The target is a Y3-like domain-containing glycan-binding protein from the fungus Coprinopsis marcescibilis. The site of interest is a face of strands and adjoining loops, where aromatic and aliphatic side chains lie among polar and charged ones, several of them aspartates.

Target sequence: MFKGTLTAVLTIAVLVANVSAQDWDVGCIDTGVSANCFDFIDSFCGSIGGITVRPLDNVARCFNLDSKVKCDFTAWFDTPGNSTKSAEPSVESCKQLLGIASKLCPMGGFGHITGERGFQYLVDPNLGSCGSDEANGNPS

The binder is an antibody Fv, and the starting design is: VH: EVQLQQSGPELVKPGASVKMSCKASGYTSTFSFANWVKQSHGKSLEWIGRINTLNGNTFYNQKFKGKATLTVDKSSRTAHMELRSLTSADSALYFCVRVFMTIGDRTAYWGQGTTVTVSS VL: DILLTQSPAILSVSPGERVSFSCRASQSVSSKLHWYQQRTNGSPRLVIKYASTLASGIPSRFSGSGSGTDFTLSINSVESEDIADYYCQQTYQNPLTFGGGTKLEIK

Co-folded model of the target and the binder:
């Protein structure tokens, strides 16, 4: 269970005189497979840019890490129950949150960037292949 | 308020299979882990495994691989557990446990349990 | 597997007394140890999470302490509704495991 402040990347610090802080909350999955899904974050977050998501709905992608392990990513719009207004996830928040989660959480993690209401992001490494009946890790 | 309703008691013969259900209501989040726990005579508790309710991915206690199969029906918000090749050792009370790992917190809700009795 | 050993098996106390439940892990579980209450014919409910954090809706007379291998659940002033079995659980390492339980009785 982790909280922190996201500070603006120094690579453009010449244009930004002040350190900017953006709060984040990350939870770690405490069961399952340990794997590094970091290299798929840009592909996932880029693929969901411009997609409109209904309240309490989600968009998901799967990436094969190797012959035994896959990485499942989900962005879901976890808004208060009576909202009817759809929204688009922030690609930047997706990348920032999942980057933090992948580094802090060996078995995957989830969370959000504070101030970006409603969207949460999940990275979940698992046994199996994308699109396989054995994606749940149950041996045959 | 989160409410979990499990399916009713099962009386089954050795060698049969049983499939029980756990339906969740009263919550706004679409993300939880549905865990299953066996409580045997003498009150011991054993974790069977869990399923991610967003993507259907499972992880089992090695002891229960091949015995238990976990699934989720997203449209009805119902988690299922199937136990196969039942023996008298499988007679127990089985709990569904929904773990909501909300930001900064962890909350677990337990169903009422499903009694499985394997009779000769 | 991480073995959780709870002691004693039975605690018998008078109403209003302070009581402590012990849970010892066979190896460090850091602070990823949780406490559950199970009343007769009831389902377990979370009382303490992460060793020392009170779960939502649990009276403040309950508290938890410890880290690593030695953990304690305490009830400041026992009430009749506290009659139950108490279990510790670790979520540090697969598989998740539970202690054998401690029964609280009140005279």
């Amino acid at each position: 269970m982790f909280k922190g402040t996201l500070t603006a990347v120094l690579t453009i610090a010449v244009l930004v005189a002040n350190v900017s802080a953006q709060d984040w909350d990350v939870g770690c999955i405490d069961t399952g497979v340990s794997a590094n899904c970091f290299d798929f974050i840009d592909s996932f977050c880029g693929s969901i840019g411009g997609i409109t998501v209904r309240p309490l709905d989600n968009v998901a992608r799967c990436f094969n890490l190797d012959s035994k392990v896959k990485c499942d990513f989900t962005a879901w719009f976890d808004t208060p129950g009576n909202s009817t207004k759809s929204a688009e996830p922030s690609v930047e928040s997706c990348k920032q949150l999942l980057g933090i989660a992948s580094k802090l959480c060996p078995m995957g993690g989830f969370g959000h960037i504070t101030g970006e209401r409603g969207f949460q992001y999940l990275v979940d490494p698992n046994l199996g292949s994308c699109g396989s009946d054995e994606a749940n890790g149950n041996p045959s | 308020e989160v409410q979990l309703q499990q399916s009713g008691p099962e009386l089954v013969k050795p060698g049969a299979s049983v499939k029980m259900s756990c339906k969740a209501s009263g919550y706004t989040s679409t993300f939880s882990f549905a865990n299953w726990v066996k409580q045997s005579h003498g009150k011991s508790l054993e974790w069977i495994g869990r399923i991610n309710t967003l993507n259907g991915n499972t992880f089992y206690n090695q002891k229960f691989k091949g015995k238990a199969t976990l699934t989720v029906d997203k449209s009805s918000r119902t988690a299922h557990m199937e136990l196969r090749s039942l023996t008298s050792a499988d007679s127990a009370l089985y709990f569904c446990v929904r773990v909501f790992m909300t930001i900064g917190d962890r909350t677990a809700y337990w169903g009422q349990g499903t009694t499985v009795t394997v009779s000769s | 597997d991480i073995l959780l050993t709870q002691s004693p098996a039975i605690l018998s106390v008078s109403p209003g007394e302070r009581v402590s439940f012990s849970c010892r892990a066979s190896q460090s579980v850091s602070s990823k140890l949780h406490w559950y209450q199970q009343r007769t014919n009831g389902s377990p409910r979370l009382v303490i999470k992460y060793a020392s954090t009170l779960a939502s809706g649990i009276p403040s007379r309950f508290s938890g302490s410890g880290s690593g291998t030695d953990f304690t659940l305490s009830i400041n002033s026992v009430e009749s509704e506290d009659i139950a079995d108490y279990y510790c659980q670790q979520t540090y390492q697969n598989p998740l495991t539970f202690g054998g339980g401690t029964k609280l009785e009140i005279k």

Residues are numbered sequentially along each chain, not by an antibody numbering scheme. All structures and binding effects here are model predictions, so experiments could show something different. Each mutant is built on and compared with the current lead, which at first is the starting design.

In the presence of histidine in place of heavy-chain Asn52 and glycine in place of heavy-chain Phe59, predicted binding appears diminished. Asn52 hydrogen-bonds to target Asp124, whereas histidine rests against target Leu122. Phe59 lies against target Gly32, and glycine has no side chain to do so. The antibody shifts, trading hydrogen bonds to target Thr31, Lys70 and Asp124 for others to Asn58, Thr74 and Asn126. The exchange seems unfavorable, though either mutation could be responsible.

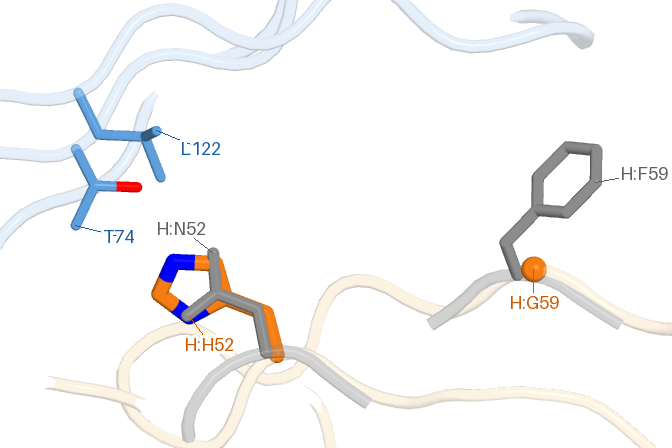
Histidine at heavy-chain 52 and glycine at 59 near target Thr74 and Leu122, with the old binder overlaid on the new pose, old side chains in gray, new ones in orange and target residues in blue. Each close-up shows one of several predicted models, with close polar atoms joined by dashes; the description keeps to bonds found in a majority of the models.

The mutant with serine in place of heavy-chain Thr28 and asparagine in place of heavy-chain Leu54 is predicted to bind far more loosely than the current lead. Thr28 only grazes target Leu56 and Asp78, while Leu54 sits against target Thr74 and Trp76. The mutant cannot be placed reliably, so its contacts are unknown. A small polar amide is plausibly a poor substitute for leucine beside a tryptophan ring.

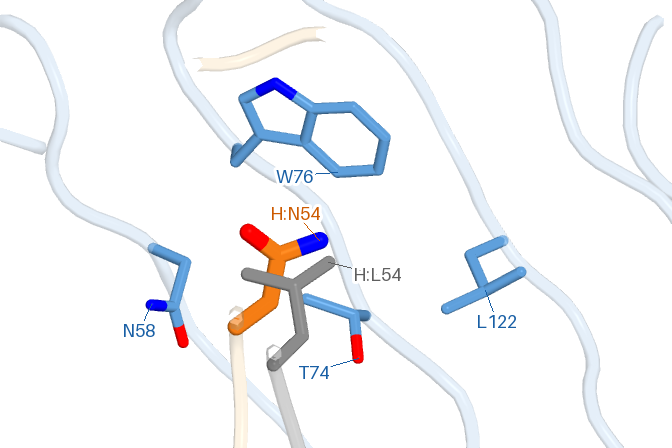
Asparagine at heavy-chain 54, with target Asn58, Thr74, Trp76 and Leu122.

Now, when it comes to arginine in place of light-chain Asn94 and isoleucine in place of light-chain Leu96, predicted binding gets much worse. Both original CDR-L3 residues meet one target loop: Asn94 hydrogen-bonds to the backbone of Gly32, and Leu96 leans on Thr31. No dependable pose emerges for the mutant. A long charged side chain, or branching closer to the backbone, may spoil this close fit.

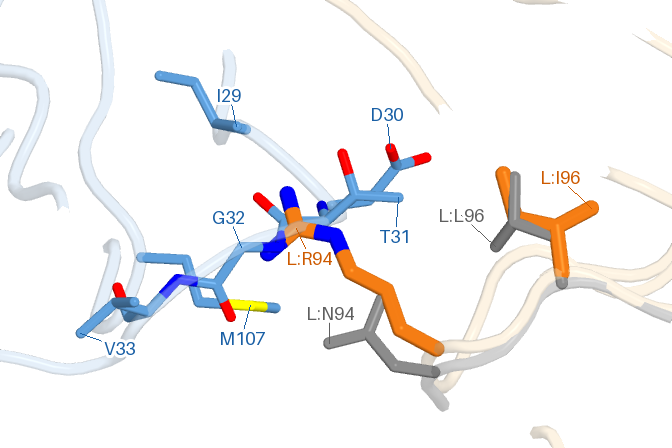
Arginine at light-chain 94 and isoleucine at 96, overlaid on the earlier pose beside target Ile29 to Val33 and Met107.

With aspartate in place of heavy-chain Asn57, valine in place of heavy-chain Met101 and glycine in place of heavy-chain Thr102, predicted binding appears greatly diminished. Asn57 hydrogen-bonds to target Lys70 and Asp72, Met101 lies against target Phe110, and Thr102 just brushes that ring. The mutant's position is uncertain. Aspartate may repel Asp72, valine has less reach than methionine, and glycine could make CDR-H3 too flexible, but these effects cannot be separated.

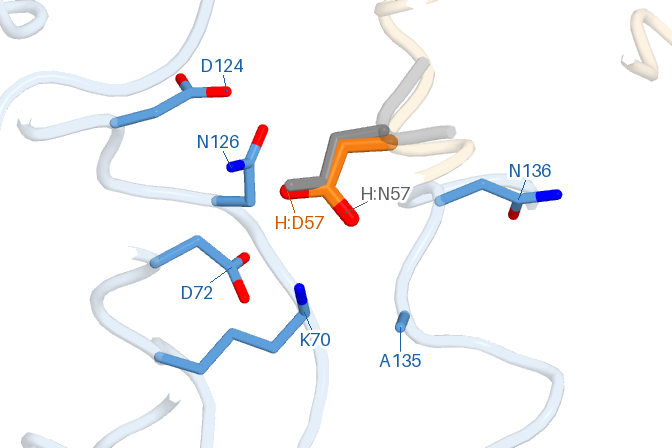
Aspartate at heavy-chain 57, overlaid on the earlier pose near target Lys70, Asp72, Asp124 and Asn126.

The mutant with methionine in place of heavy-chain Phe31 and isoleucine in place of heavy-chain Phe33 is predicted to bind more tightly than the current lead. Phe31 touches target Trp76, Phe110 and Leu122, while methionine keeps only Trp76. Isoleucine preserves the contact with target Ile29. The antibody shifts, so that heavy-chain Met101 reaches Trp76 and hydrogen-bonds through its backbone to target Gln120, and heavy-chain Asn57 gains a hydrogen bond to target Asn126. Heavy-chain Arg106 loses its salt bridge to target Asp30. Slimmer hydrophobic residues in CDR-H1 may let the neighboring loops settle better. This mutant becomes the current lead, and both mutations carry forward.

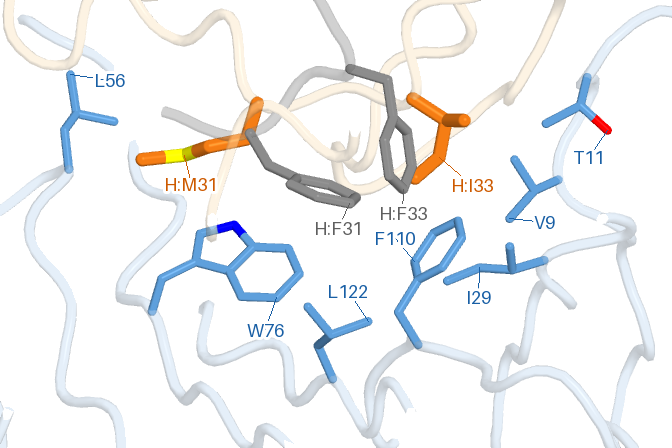
Methionine at heavy-chain 31 and isoleucine at 33, with target Ile29, Trp76, Phe110 and Leu122.

As for tyrosine in place of heavy-chain Val99, alanine in place of heavy-chain Thr102 and lysine in place of light-chain Asn94, predicted binding gets much worse. In the current lead, Val99 contacts target Val9, Thr102 skims target Asp78 and Gln120, and Asn94 bonds to the backbone of target Gly32. The mutant has no trustworthy pose. As with arginine, a long positive side chain at light-chain 94 may fit poorly, though the bulky tyrosine or the lost threonine hydroxyl could also matter.

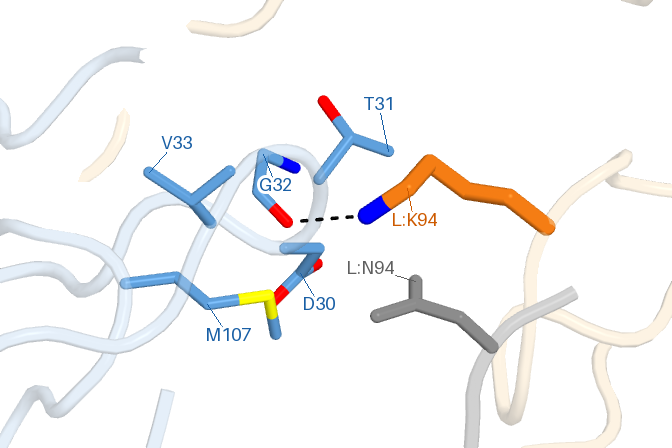
Lysine at light-chain 94, with target Asp30 to Val33 and Met107.

In the presence of aspartate in place of heavy-chain Asn52, threonine in place of heavy-chain Ile103 and serine in place of heavy-chain Ala108, predicted binding appears greatly diminished. The hydrogen bond from Asn52 to target Asp124 gives way to a close approach of negative charges. Ile103 nestles against target His112, Gly118 and Gln120, with a backbone hydrogen bond to Asp78, whereas threonine only grazes target Asp25. The antibody adopts a different pose, in which Ser108 hydrogen-bonds to target Asp30. That bond apparently cannot offset the repulsion and lost packing.

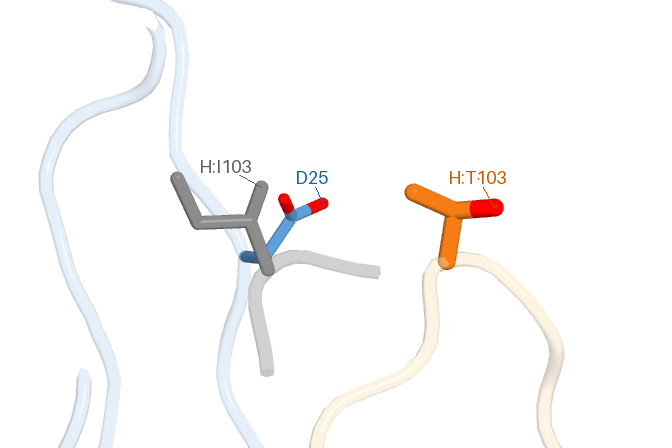
Threonine at heavy-chain 103 near target Asp25, with the old binder overlaid on the new pose.

The mutant with aspartate in place of heavy-chain Asn57 and serine in place of heavy-chain Ala108 is expected to bind far more loosely than the current lead. Asn57 hydrogen-bonds to target Lys70, Asp72, Asp124 and Asn126. Its amide can both donate and accept, while aspartate only accepts and brings a negative charge close to Asp72. The pose shifts, and heavy-chain Met101 loses its backbone bond to target Gln120. Ala108 scarcely meets the target and serine makes no lasting contact, so aspartate is the likelier cause.

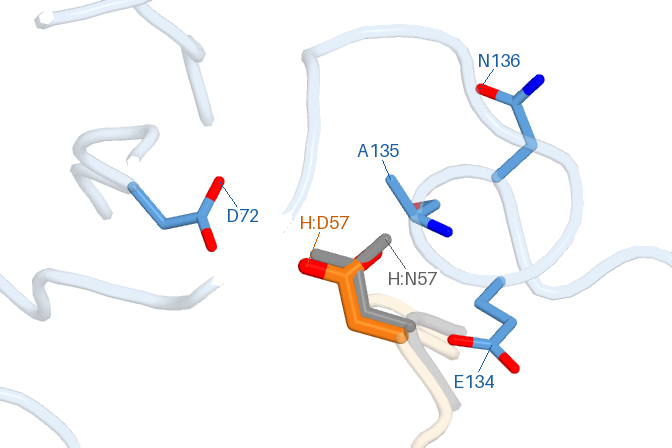
Aspartate at heavy-chain 57 near target Asp72 and Glu134 to Asn136, with the old binder overlaid on the new pose.

Now, when it comes to leucine in place of heavy-chain Phe59 and valine in place of heavy-chain Arg106, predicted binding gets much worse. Phe59 covers target Gly32 and Val33. In the current lead, Arg106 forms a salt bridge with target Asp25 and lies along Phe110. The mutant cannot be positioned with confidence, but valine has neither the charge nor the length for that role. Leucine, like the earlier glycine, also lacks a flat ring to lay over the target loop.

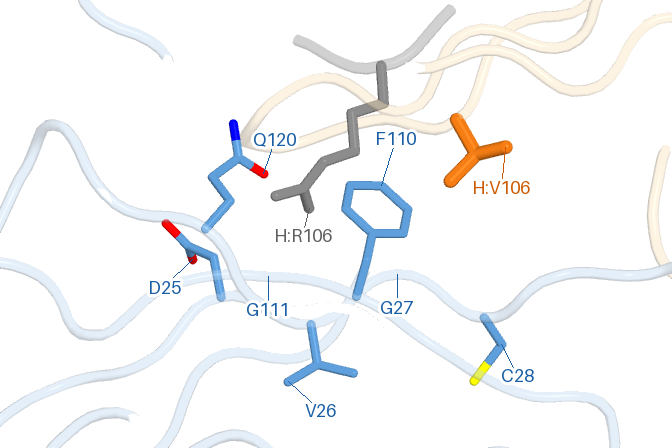
Valine at heavy-chain 106, with target Asp25, Phe110 and Gln120.

With asparagine in place of heavy-chain Arg50, histidine in place of heavy-chain Asn55 and tyrosine in place of heavy-chain Met101, predicted binding appears greatly diminished. Arg50 hydrogen-bonds to both the side chain and backbone of target Thr31, and Asn55 bonds to target Asp124. In the mutant's different pose, their replacements make only glancing contacts elsewhere. Tyrosine touches target Phe110 and Leu122 but lacks methionine's contact with Trp76 and backbone bond to Gln120. Losing so many anchors together probably explains the result.

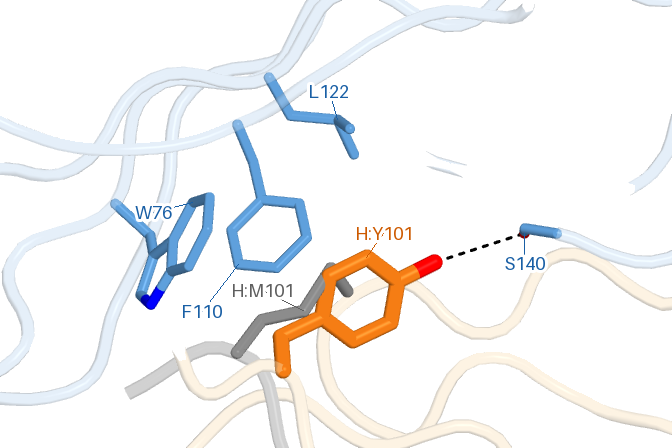
Tyrosine at heavy-chain 101, with target Trp76, Phe110 and Leu122.

The mutant with lysine in place of heavy-chain Ile33, aspartate in place of heavy-chain Asn52 and valine in place of heavy-chain Ile103 is predicted to bind far more loosely than the current lead. No reliable pose is found, so only the old contacts offer clues. Lysine puts a charge where isoleucine meets target Ile29, aspartate may again repel target Asp124, and valine offers less surface to target His112 and Gln120.

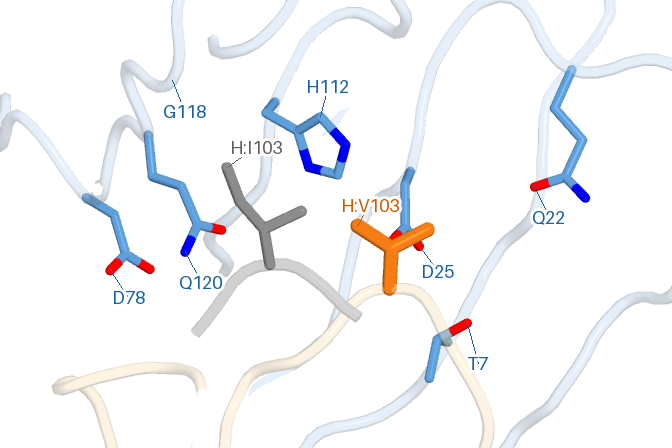
Valine at heavy-chain 103, overlaid on the earlier pose near target Asp78, His112, Gly118 and Gln120.

As for histidine in place of heavy-chain Ile103 and tyrosine in place of light-chain Thr91, predicted binding gets worse. The pose changes, and histidine hydrogen-bonds to target Asp25 instead of occupying isoleucine's place by His112, Gly118 and Gln120. Thr91 has no stable contact, and tyrosine only brushes target Asp30 and Met107. The new polar contacts seem not to repay the lost packing.

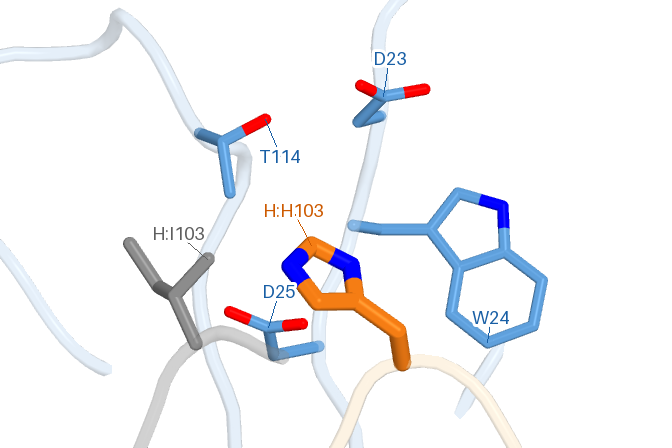
Histidine at heavy-chain 103 near target Asp23, Trp24, Asp25 and Thr114, with the old binder overlaid on the new pose.

In the presence of leucine in place of heavy-chain Asn57, leucine in place of heavy-chain Ile103 and isoleucine in place of heavy-chain Thr107, predicted binding appears greatly diminished. Leu57 presses against target Asp72 but cannot reproduce asparagine's hydrogen bonds. Leu103 loses steady contact with the target, and position 107 has none before or after. As the pose shifts, heavy-chain Arg50 gives up its bond to the backbone of target Thr31 and forms a salt bridge with Asp124, which heavy-chain Asn55 releases. Taken with the aspartate mutants, this suggests that position 57 needs hydrogen bonding as well as neutrality.

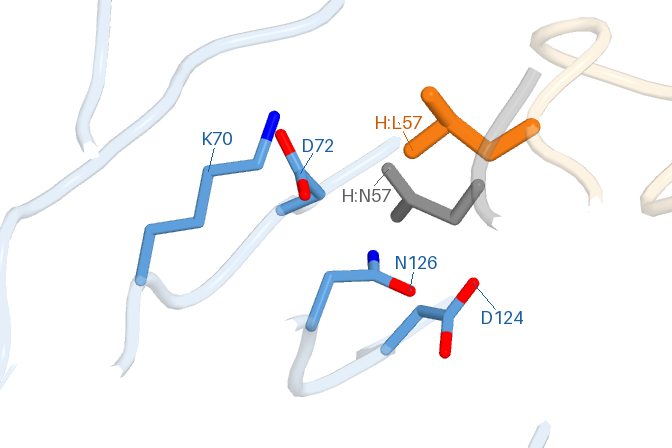
Leucine at heavy-chain 57, with target Lys70, Asp72, Asp124 and Asn126.

The mutant with tryptophan in place of heavy-chain Leu54, leucine in place of heavy-chain Met101 and serine in place of heavy-chain Thr102 is predicted to bind more tightly than the current lead. Tryptophan gives up leucine's contact with target Trp76, keeps Leu122 and hydrogen-bonds to Thr74. Unlike the earlier asparagine, it combines a donor with a broad hydrophobic surface. Leu101 preserves the contacts with target Trp76, Phe110 and Gln120, and Ser102 remains peripheral. The pose shifts, bringing heavy-chain Met31 against target Thr74 and heavy-chain Phe59 against target Leu127, while heavy-chain Asn55 and Asn57 lose their bonds to target Asp124. Tryptophan is a plausible contributor, but no mutant isolates it. All three mutations are kept.

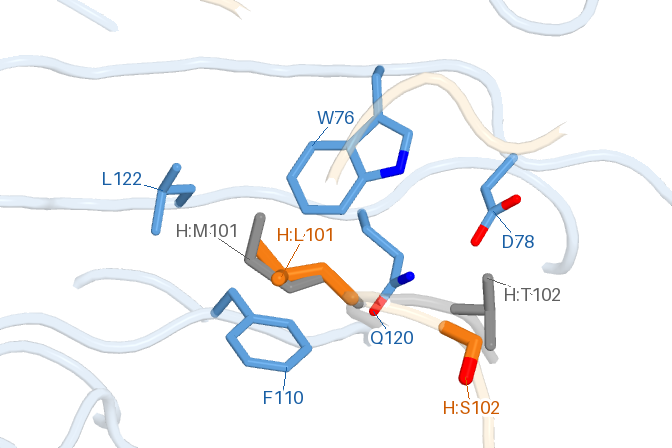
Leucine at heavy-chain 101 and serine at 102, with target Trp76, Asp78, Phe110, Gln120 and Leu122.

This mutant is the best design overall, with a confidently modelled interface and far better predicted binding than the start. It carries heavy-chain Met31, Ile33, Trp54, Leu101 and Ser102, and its light chain is unchanged.

Final design: VH: EVQLQQSGPELVKPGASVKMSCKASGYTSTMSIANWVKQSHGKSLEWIGRINTWNGNTFYNQKFKGKATLTVDKSSRTAHMELRSLTSADSALYFCVRVFLSIGDRTAYWGQGTTVTVSS VL: DILLTQSPAILSVSPGERVSFSCRASQSVSSKLHWYQQRTNGSPRLVIKYASTLASGIPSRFSGSGSGTDFTLSINSVESEDIADYYCQQTYQNPLTFGGGTKLEIK

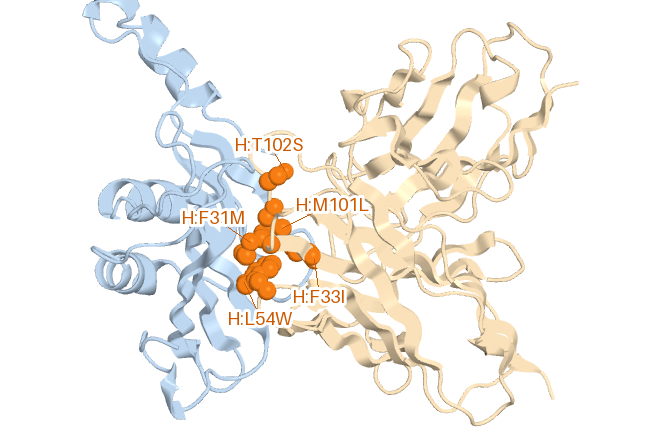
The final complex, with the target in pale blue, the binder in pale orange and the side chains that differ from the start as orange spheres.

The predictions favor hydrophobic cover for target Trp76, Phe110 and Leu122, supplied by heavy-chain Met31, Leu101 and Trp54, with the tryptophan also bonding to Thr74. They favor isoleucine at heavy-chain 33 against target Ile29, and at 103 against His112 and Gln120. The polar patch of target Lys70, Asp72, Asp124 and Asn126 suits neutral amides at heavy-chain 52 and 57, while target Asp25 pairs with heavy-chain Arg106. The target loop at Thr31 and Gly32 is held by hydrogen bonds from heavy-chain Arg50 and light-chain Asn94, and by packing from heavy-chain Trp47 and Phe59 and light-chain Leu96.

Because the mutations come in groups, the cautions are inferences too. The predictions argue against negative charge at heavy-chain 52 or 57, long positive side chains at light-chain 94, and small or charged residues on the hydrophobic contacts. They also discourage replacing heavy-chain Asn57 or Ile103, even with close chemical relatives.